A tyrosine ends the chain of this acylphosphatase from Bacillota, offering a binder an aromatic ring and a hydroxyl group at the tip of the last strand. That strand and a neighbouring helix form the site for an 88-residue minibinder.

The target sequence: MKRYYILFEGRVQQVGFRSFVAMIAIRHQLTGTVQNLDNGMVACYLQGKQENINHTLDIILKGNQFIHVTNYRLKEVPFQKQEHKFVILY

The starting binder: NNEDEKYELSDKEVRKLVKDIVDDINNLMAAGFKPIHKARKVDGKIELTISMIEGKGVIILLKDMTERSFRKVKKLFKEEGLDVEEVN

Modelled complex:
Amino acid sequence: MKRYYILFEGRVQQVGFRSFVAMIAIRHQLTGTVQNLDNGMVACYLQGKQENINHTLDIILKGNQFIHVTNYRLKEVPFQKQEHKFVILY
Amino acid sequence: NNEDEKYELSDKEVRKLVKDIVDDINNLMAAGFKPIHKARKVDGKIELTISMIEGKGVIILLKDMTERSFRKVKKLFKEEGLDVEEVN
Repeated sequence: MKRYYILFEGRVQQVGFRSFVAMIAIRHQLTGTVQNLDNGMVACYLQGKQENINHTLDIILKGNQFIHVTNYRLKEVPFQKQEHKFVILY
Repeated sequence: NNEDEKYELSDKEVRKLVKDIVDDINNLMAAGFKPIHKARKVDGKIELTISMIEGKGVIILLKDMTERSFRKVKKLFKEEGLDVEEVN
């Protein structure tokens, strides 16, 4: 079980990115958060099995017709054993 | 400036916030999730939780709203067919 903090850059706001991330994450048994930042980036925590995190990231990075990730940064962070849900933060 | 309203959203800010949330709700509903709404007071502010459920759920969370901002949000949600009840 791992936890990552991820910053996404690109066409990632006002294009359905938060709901896209949330749907993929919950379907891969991940917990975490996703939140738009004032600087145009999207901040994300993904927590769960490493292989499920990798699959979720692969799908996110492929994007869709509207969602285009041009750059991202990823950092492993301490596991949060009390985190049991995926949350979109506003 | 009168930024005790840094906790208070303007009408324009509320409309933008509600539009963003409704867009996410609609995307999740199109994917088969169903909304369950709950509002409660936390430290004198309103916390709105929208649980989007399809088996396991995605949580939409608004924190730290004034009662005035929440009334604006609730009115706009009702226009979109989302009745939010206060709990407390």

None of these binders has been made or assayed; all structures and effects on binding are predictions.

At the start, the binder's third strand pairs with the target's last strand, Ile59 and Leu61 making backbone hydrogen bonds to the target's Phe86, Ile88 and Tyr90. From the binder's second helix, Asp24 forms a salt bridge with the target's Arg18 and a hydrogen bond with its Tyr90. Each variant edits the binder and is compared with the baseline, the best design so far, which changes only when a variant beats it.

Variant 1 combines p.Val58Leu, p.Leu61Trp and p.Leu62Phe, and predicted binding is essentially unchanged. All three lie in the pairing strand. Leu58 trades the target's Ala22 for Ile26, Phe86 and Val87, while Phe62 loses the contact with the target's Tyr90. Trp61 keeps the old hydrogen bonds, which belong to the backbone.

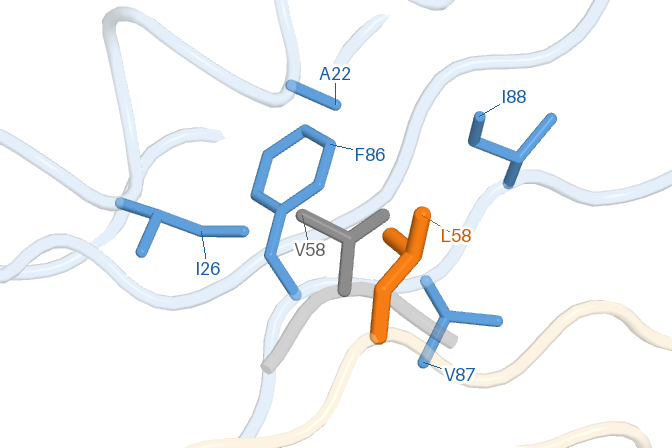
Edit p.Val58Leu with the target's Ala22, Ile26 and Phe86 to Ile88, showing the old side chain in gray, the new in orange and target residues in blue. Here and below, any dashes link polar atoms that lie close in one sampled model; the text follows the consensus of the predictions, so the two can differ.

Variant 2, with p.Asp24Tyr, p.Glu54Gln and p.Leu61Asp, is predicted to impair binding severely. No reliable complex emerges, so explanations are inferences. Tyr24 lacks the charge that paired with the target's Arg18, and Asp61 puts a poor strand former where leucine lay against the target's Leu89. Glu54 had no lasting contact.

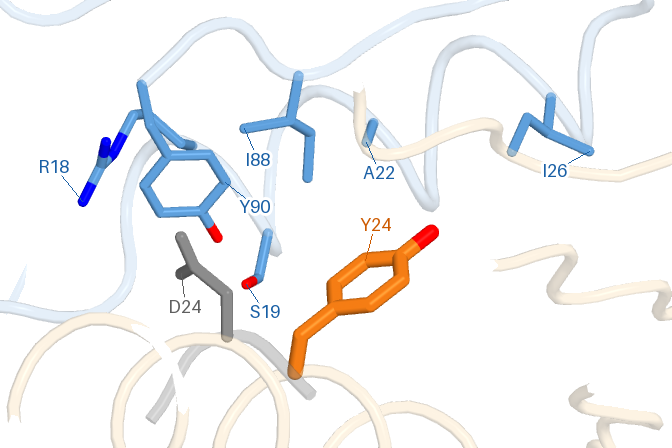
Edit p.Asp24Tyr, with target residues including Arg18, Ser19 and Tyr90.

Variant 3 carries p.Glu54Ala, p.Ile59Phe and p.Leu62Ala and scores about level with the baseline. Phe59 preserves the strand pairing but lets go of the target's Val87, and little Ala62 only grazes its Tyr90. Contacts from the binder's Ala31 and Phe33 to the target helix also lapse, at no evident net cost.

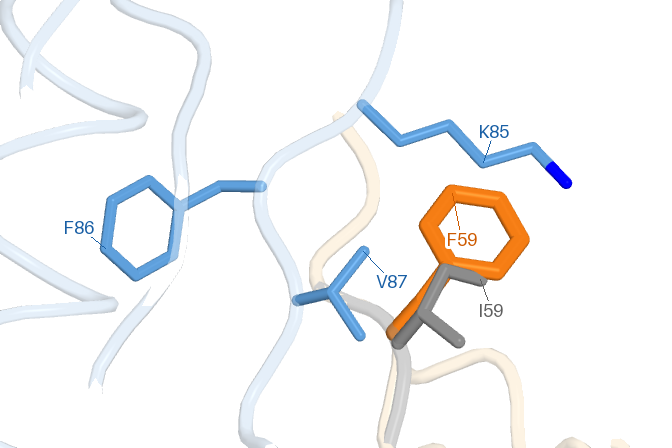
Edit p.Ile59Phe beside the target's Lys85, Phe86 and Val87.

With p.Asp20Ile, p.Leu28Ala and p.Ile59Phe in variant 4, the modelled interaction gets much weaker. Its placement on the target is uncertain. Since variant 3 tolerated Phe59, suspicion falls on the helix edits: Ile20 removes a charge near the target's Arg18, and Ala28 shortens a side chain that rested on its Ser19.

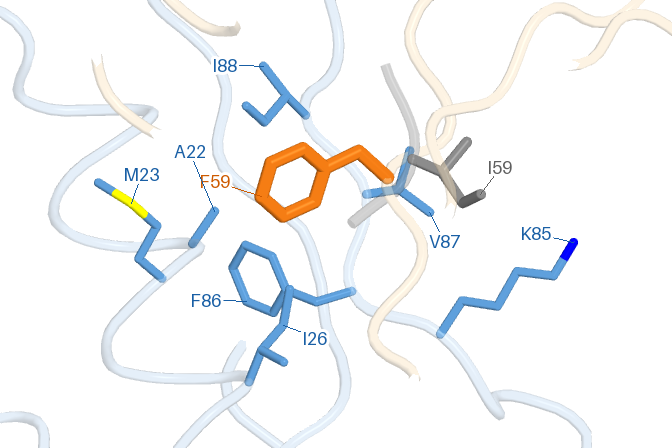
Edit p.Ile59Phe, with target residues including Ala22, Ile26 and Lys85 to Ile88.

Variant 5 brings p.Asp20Gln, p.Asp24Glu and p.Ala31Leu, and the predicted effect is strongly negative. The complex is too doubtful to read. All three helix positions faced the target, and longer side chains may fit poorly, particularly where Ala31 sat against the target's Met23.

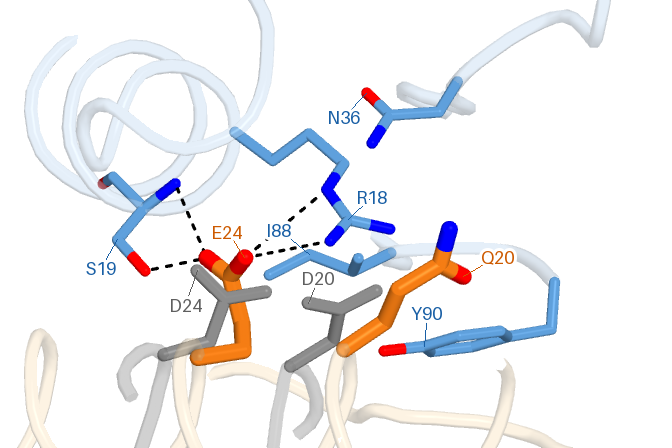
Edits p.Asp24Glu and p.Asp20Gln, with target residues including Arg18, Ser19 and Tyr90.

Variant 6, made of p.Asp20Ile, p.Ile21Thr and p.Lys56Tyr, scores below the baseline. Ile20 now leans on the target's Tyr90, but Thr21 offers that ring less nonpolar surface than isoleucine did. Tyr56, in a loop, makes only glancing contacts. The binder's Arg40 also comes near the target's Lys85, a possible source of repulsion.

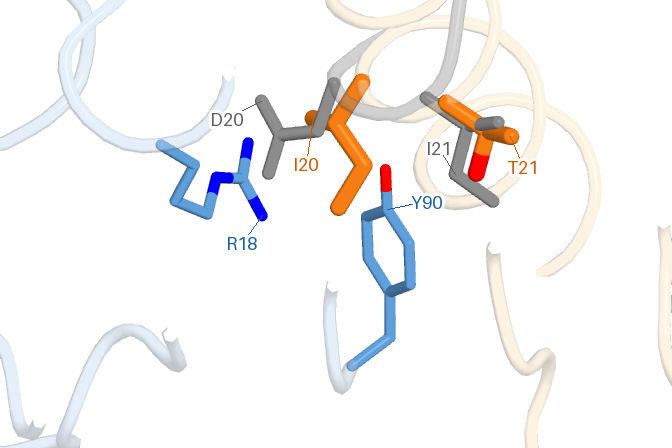
Edits p.Asp20Ile and p.Ile21Thr near the target's Arg18 and Tyr90.

In variant 7, p.Asn27His, p.Leu28Glu and p.Ile60Val make the modelled interaction far weaker. His27 gives up a hydrogen bond with the target's Ser19 to lie against its Val15 and Gly16. Charged Glu28 and shorter Val60 hardly reach the target, and the binder's Ala31 and Phe33 come away from the target helix. A new salt bridge from binder Glu47 to target Lys85 apparently cannot offset the lost packing.

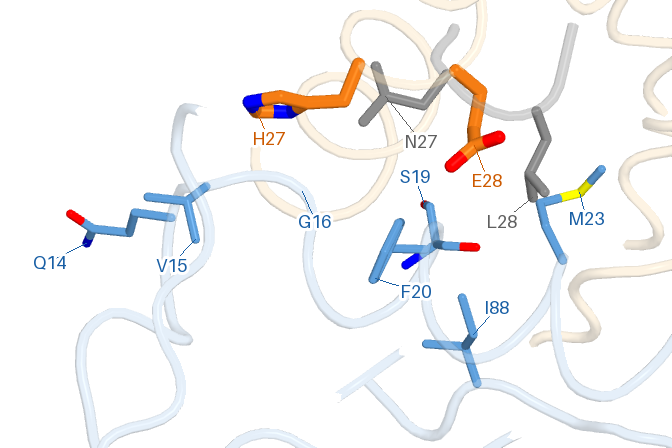
Edits p.Asn27His and p.Leu28Glu, with target residues including Val15, Gly16, Ser19 and Met23.

Variant 8 joins p.Asp20Asn, p.Ala31Ser and p.Gly57Ala, with a neutral predicted effect. Ser31 is small enough to keep alanine's contact with the target's Met23 and its backbone hydrogen bond to the target's Arg27. Asn20 and Ala57 remain on the fringe of the interface.

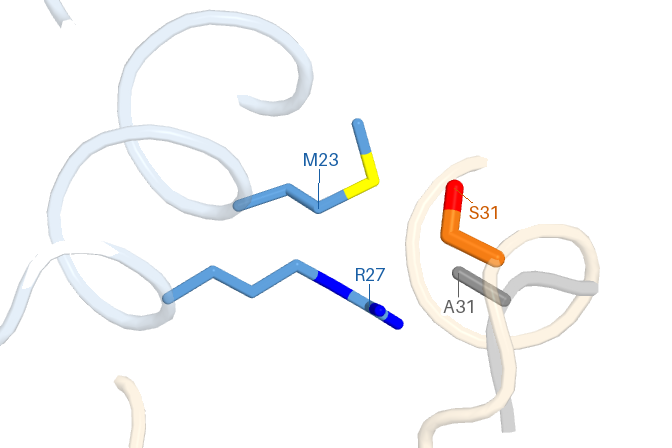
Edit p.Ala31Ser beside the target's Met23 and Arg27.

For variant 9, p.Phe33Tyr, p.Lys56Ala and p.Ile59Leu, the predicted effect is sharply negative. No dependable binding geometry is found. Tyr33 adds a hydroxyl to a loop residue that lay against the target's nonpolar Ile26, and Leu59 is less suited to a strand than isoleucine. The former contacts do not clearly explain so large a loss.

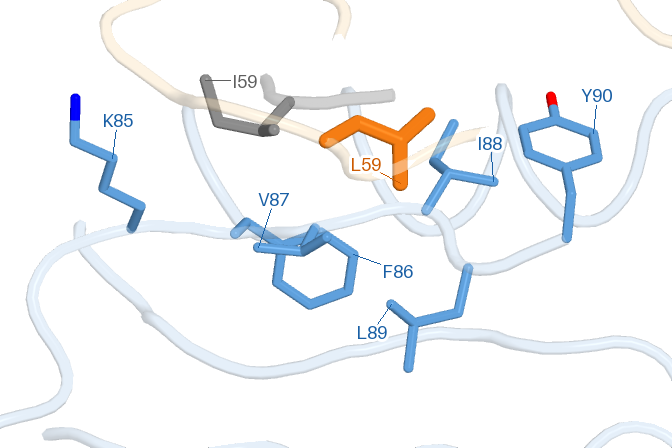
Edit p.Ile59Leu, overlaid on the earlier design's pose, with the target's Lys85 to Tyr90.

Variant 10 introduces p.Asp24Glu, p.Glu54Met and p.Ile59Ser and is predicted to impair binding. Glu24 retains the salt bridge to the target's Arg18, but hydrogen bonds to its Ser19 instead of Tyr90, and the binder's Asn27 loses its own bond to that serine. Ser59 keeps the strand pairing without touching the target's Lys85, and Met54 stays clear. The longer acid seems to rearrange the polar network unprofitably.

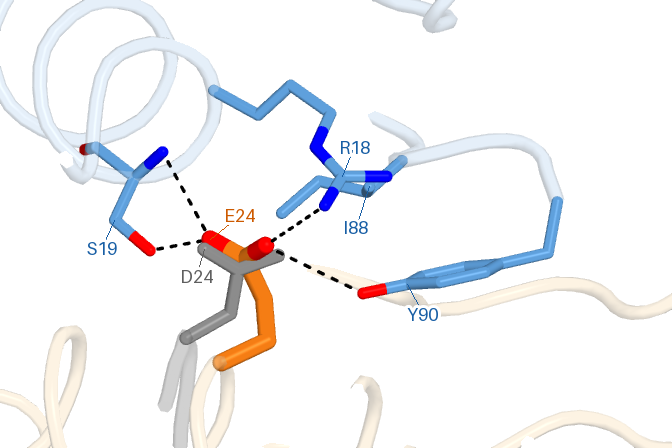
Edit p.Asp24Glu with the target's Arg18, Ser19, Ile88 and Tyr90.

Variant 11, with p.Phe33Tyr, p.Ile59Trp and p.Ile60Trp, scores far below the baseline. The binder finds no convincing position. Ile60 had fitted against the target's Ile88 and Tyr90, where tryptophan may be too bulky. Tyr33 again accompanies a large loss, although it is never tested alone.

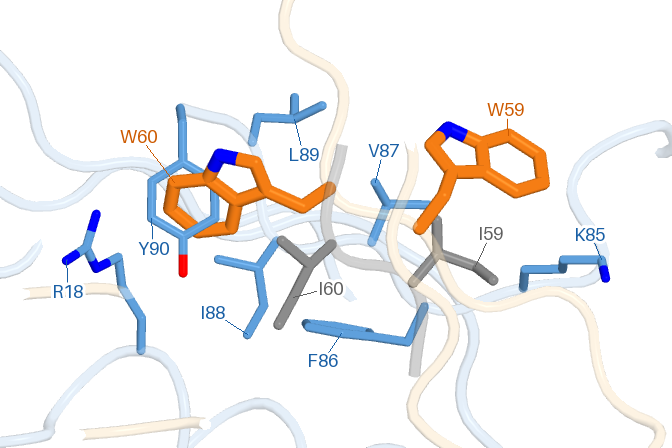
Edits p.Ile59Trp and p.Ile60Trp, overlaid on the earlier design's pose, with the target's Arg18 and Lys85 to Tyr90.

Variant 12 combines p.Glu3Asp, p.Glu8His and p.Leu62Glu, and the modelled interaction gets much stronger. Asp3 and His8 make no lasting target contact. Leu62 merely rested on the target's Tyr90, whereas Glu62 makes backbone hydrogen bonds to Ile88 and Tyr90 and lies along Val87 and Leu89.

That was Leu61's role, so the binder strand has slipped by one residue. Ile60 now pairs with the target's Phe86 and Ile88, Leu61 lies against its Ile88 and Tyr90, and Ile59 turns toward its Ala22 and Ile26. The binder's Asp20 also gains a salt bridge to the target's Arg18. Because strand side chains alternate between faces, glutamate may favor the shift by settling on the more exposed one, though its contribution is not isolated. This variant becomes the baseline.

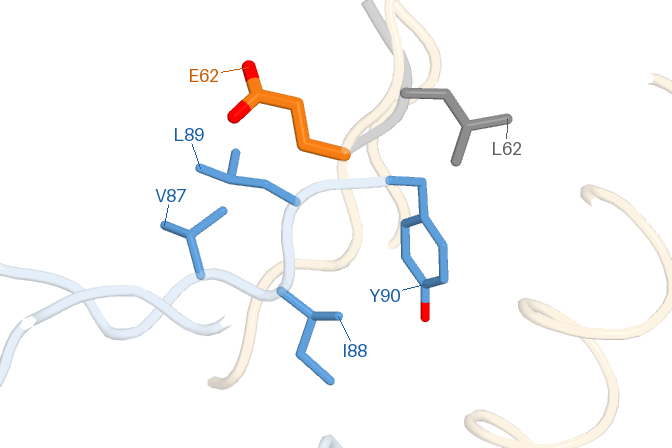
Edit p.Leu62Glu along the target's Val87, Ile88, Leu89 and Tyr90.

Variant 13 adds p.Ala31Arg, p.Ile59Met and p.Ile60Leu, which together are predicted to impair binding greatly. Arg31 still meets the target's Met23, but Met59 loses its Ala22 and Ile26, and Leu60 loses the backbone bonds to its Phe86 and Ile88. The binder's Asp20 drops its salt bridge. The branched isoleucines probably suit this strand alignment better.

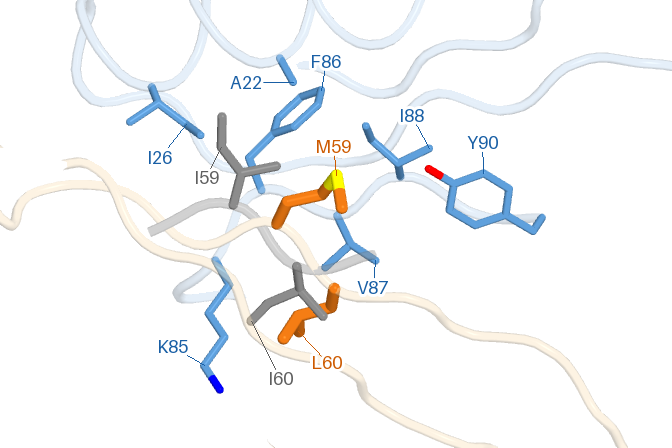
Edits p.Ile59Met and p.Ile60Leu, with target residues including Ala22, Ile26, Phe86 and Ile88.

With p.Asp24Glu, p.Leu61Glu and p.Glu62Gln, variant 14 scores well below the baseline. Glu24 again switches its hydrogen bonding from the target's Tyr90 to Ser19, and the binder's Asp20 parts from the target's Arg18. Glu61 hydrogen bonds to Tyr90 but brings a charge against the target's nonpolar Ile88, a likely penalty. Gln62 keeps the backbone pairing while losing the side-chain contacts.

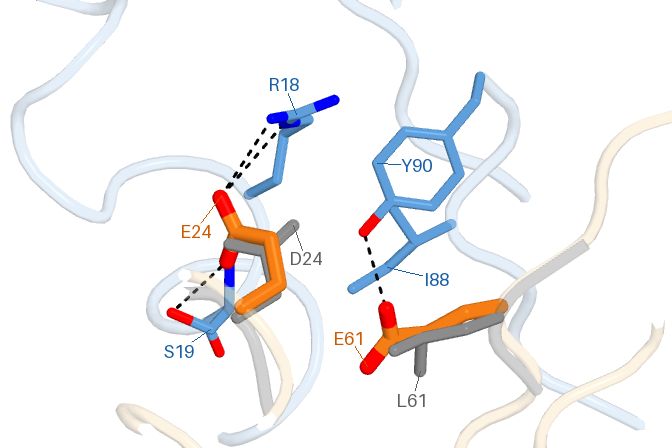
Edits p.Asp24Glu and p.Leu61Glu with the target's Arg18, Ser19, Ile88 and Tyr90.

Variant 15 carries p.Thr49Val, p.Glu54Lys and p.Asp64Ile and is predicted to improve binding. None of these strand positions holds a target contact before or after. Elsewhere, the binder's Asp24 settles against the target's Arg18, and its Phe33 reaches the target's Met23. Valine and isoleucine may steady the binder's sheet, but the contacts leave the cause open. All three edits enter the baseline.

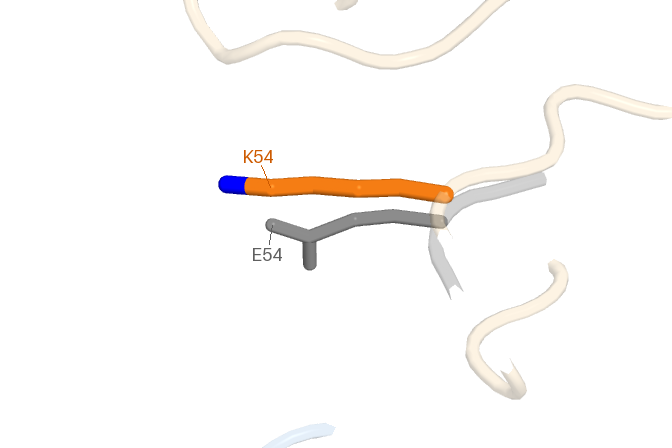
Edit p.Glu54Lys, with no target residue near enough to draw.

Variant 16, comprising p.Glu5Ala, p.Lys34Thr and p.Gly57Lys, leaves predicted binding about where it was. Ala5 and Thr34 lie outside the interface. Lys57 lays its side chain against the target's Ile26, which glycine only brushed, but the binder's Phe33 loses that same partner, so the changes may cancel.

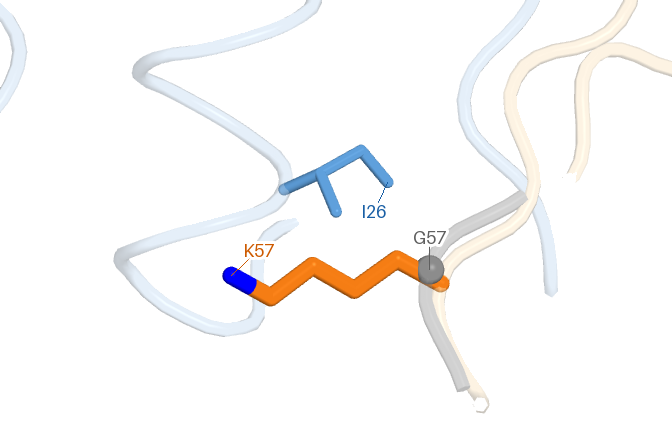
Edit p.Gly57Lys beside the target's Ile26.

In variant 17, p.His37Gly, p.Gly57Lys and p.Phe77Leu have a positive predicted effect. Lys57 again meets the target's Ile26, presumably through its hydrocarbon stem, and this time Phe33 stays in contact. Gly37 in the first strand and Leu77 in the third helix do not engage the target, yet variant 16 shows that Lys57 does not guarantee a gain. The three are carried forward together.

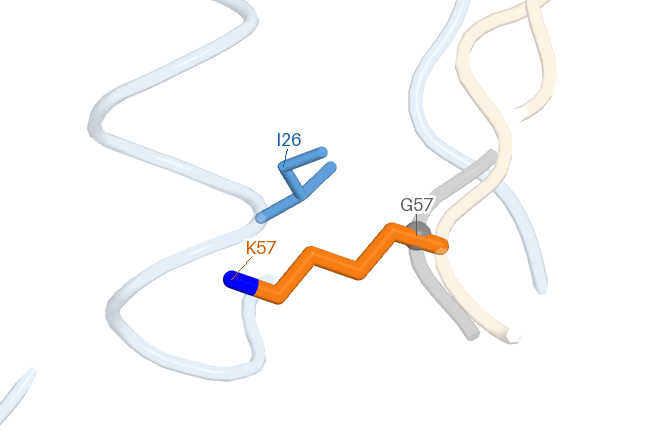
Edit p.Gly57Lys with the target's Ile26.

Variant 18 makes the edits p.Asp24Asn, p.Val58Ile and p.Leu61Ile, and the modelled interaction gets drastically weaker. No trustworthy complex results. Asn24 resembles aspartate in shape but cannot form the salt bridge to the target's Arg18, a plausible cause. The other edits reshape side chains that touched the target's Lys85, Ile88 and Tyr90, and may contribute.

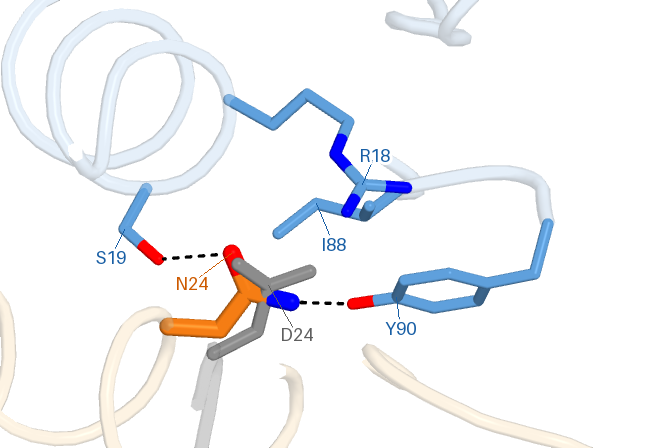
Edit p.Asp24Asn with the target's Arg18, Ser19, Ile88 and Tyr90.

The best design overall is variant 17, which also holds the edits of variants 12 and 15. It scores far above the starting binder, and its interface is predicted with confidence.

Its sequence: NNDDEKYHLSDKEVRKLVKDIVDDINNLMAAGFKPIGKARKVDGKIELVISMIKGKKVIILEKIMTERSFRKVKKLLKEEGLDVEEVN

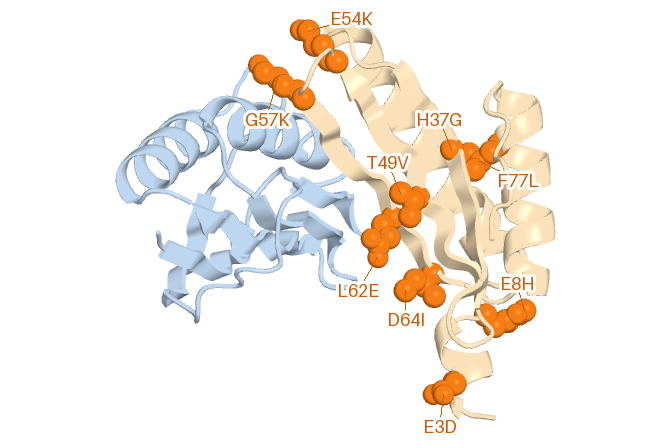
The final complex, with the target in pale blue, the binder in pale orange and side chains that differ from the start as orange spheres.

For this target, the predictions favor a binder strand that pairs with the target's Phe86, Ile88 and Tyr90 through the backbones of Ile60 and Glu62. Between and beside them, nonpolar Ile59 and Leu61 cover the target's Ile88, with Ile59 reaching the target helix. On the binder's helix, the predictions favor short acids at positions 20 and 24 facing the target's Arg18, nonpolar Leu17 and Ile21 against its Tyr90, and Asn27 as a hydrogen-bond partner for its Ser19. The binder's Leu28, a small residue at 31, Phe33 and Lys57 cover the target's Met23 and Ile26.

The predictions disfavor every tested replacement of the binder's Asp24, even glutamate or asparagine, as well as acids at 61, long side chains at 31, tyrosine at 33 and substitutes for Leu28 or Ile60. Each was tried alongside other edits, so these are patterns to avoid, with the individual penalties still unknown.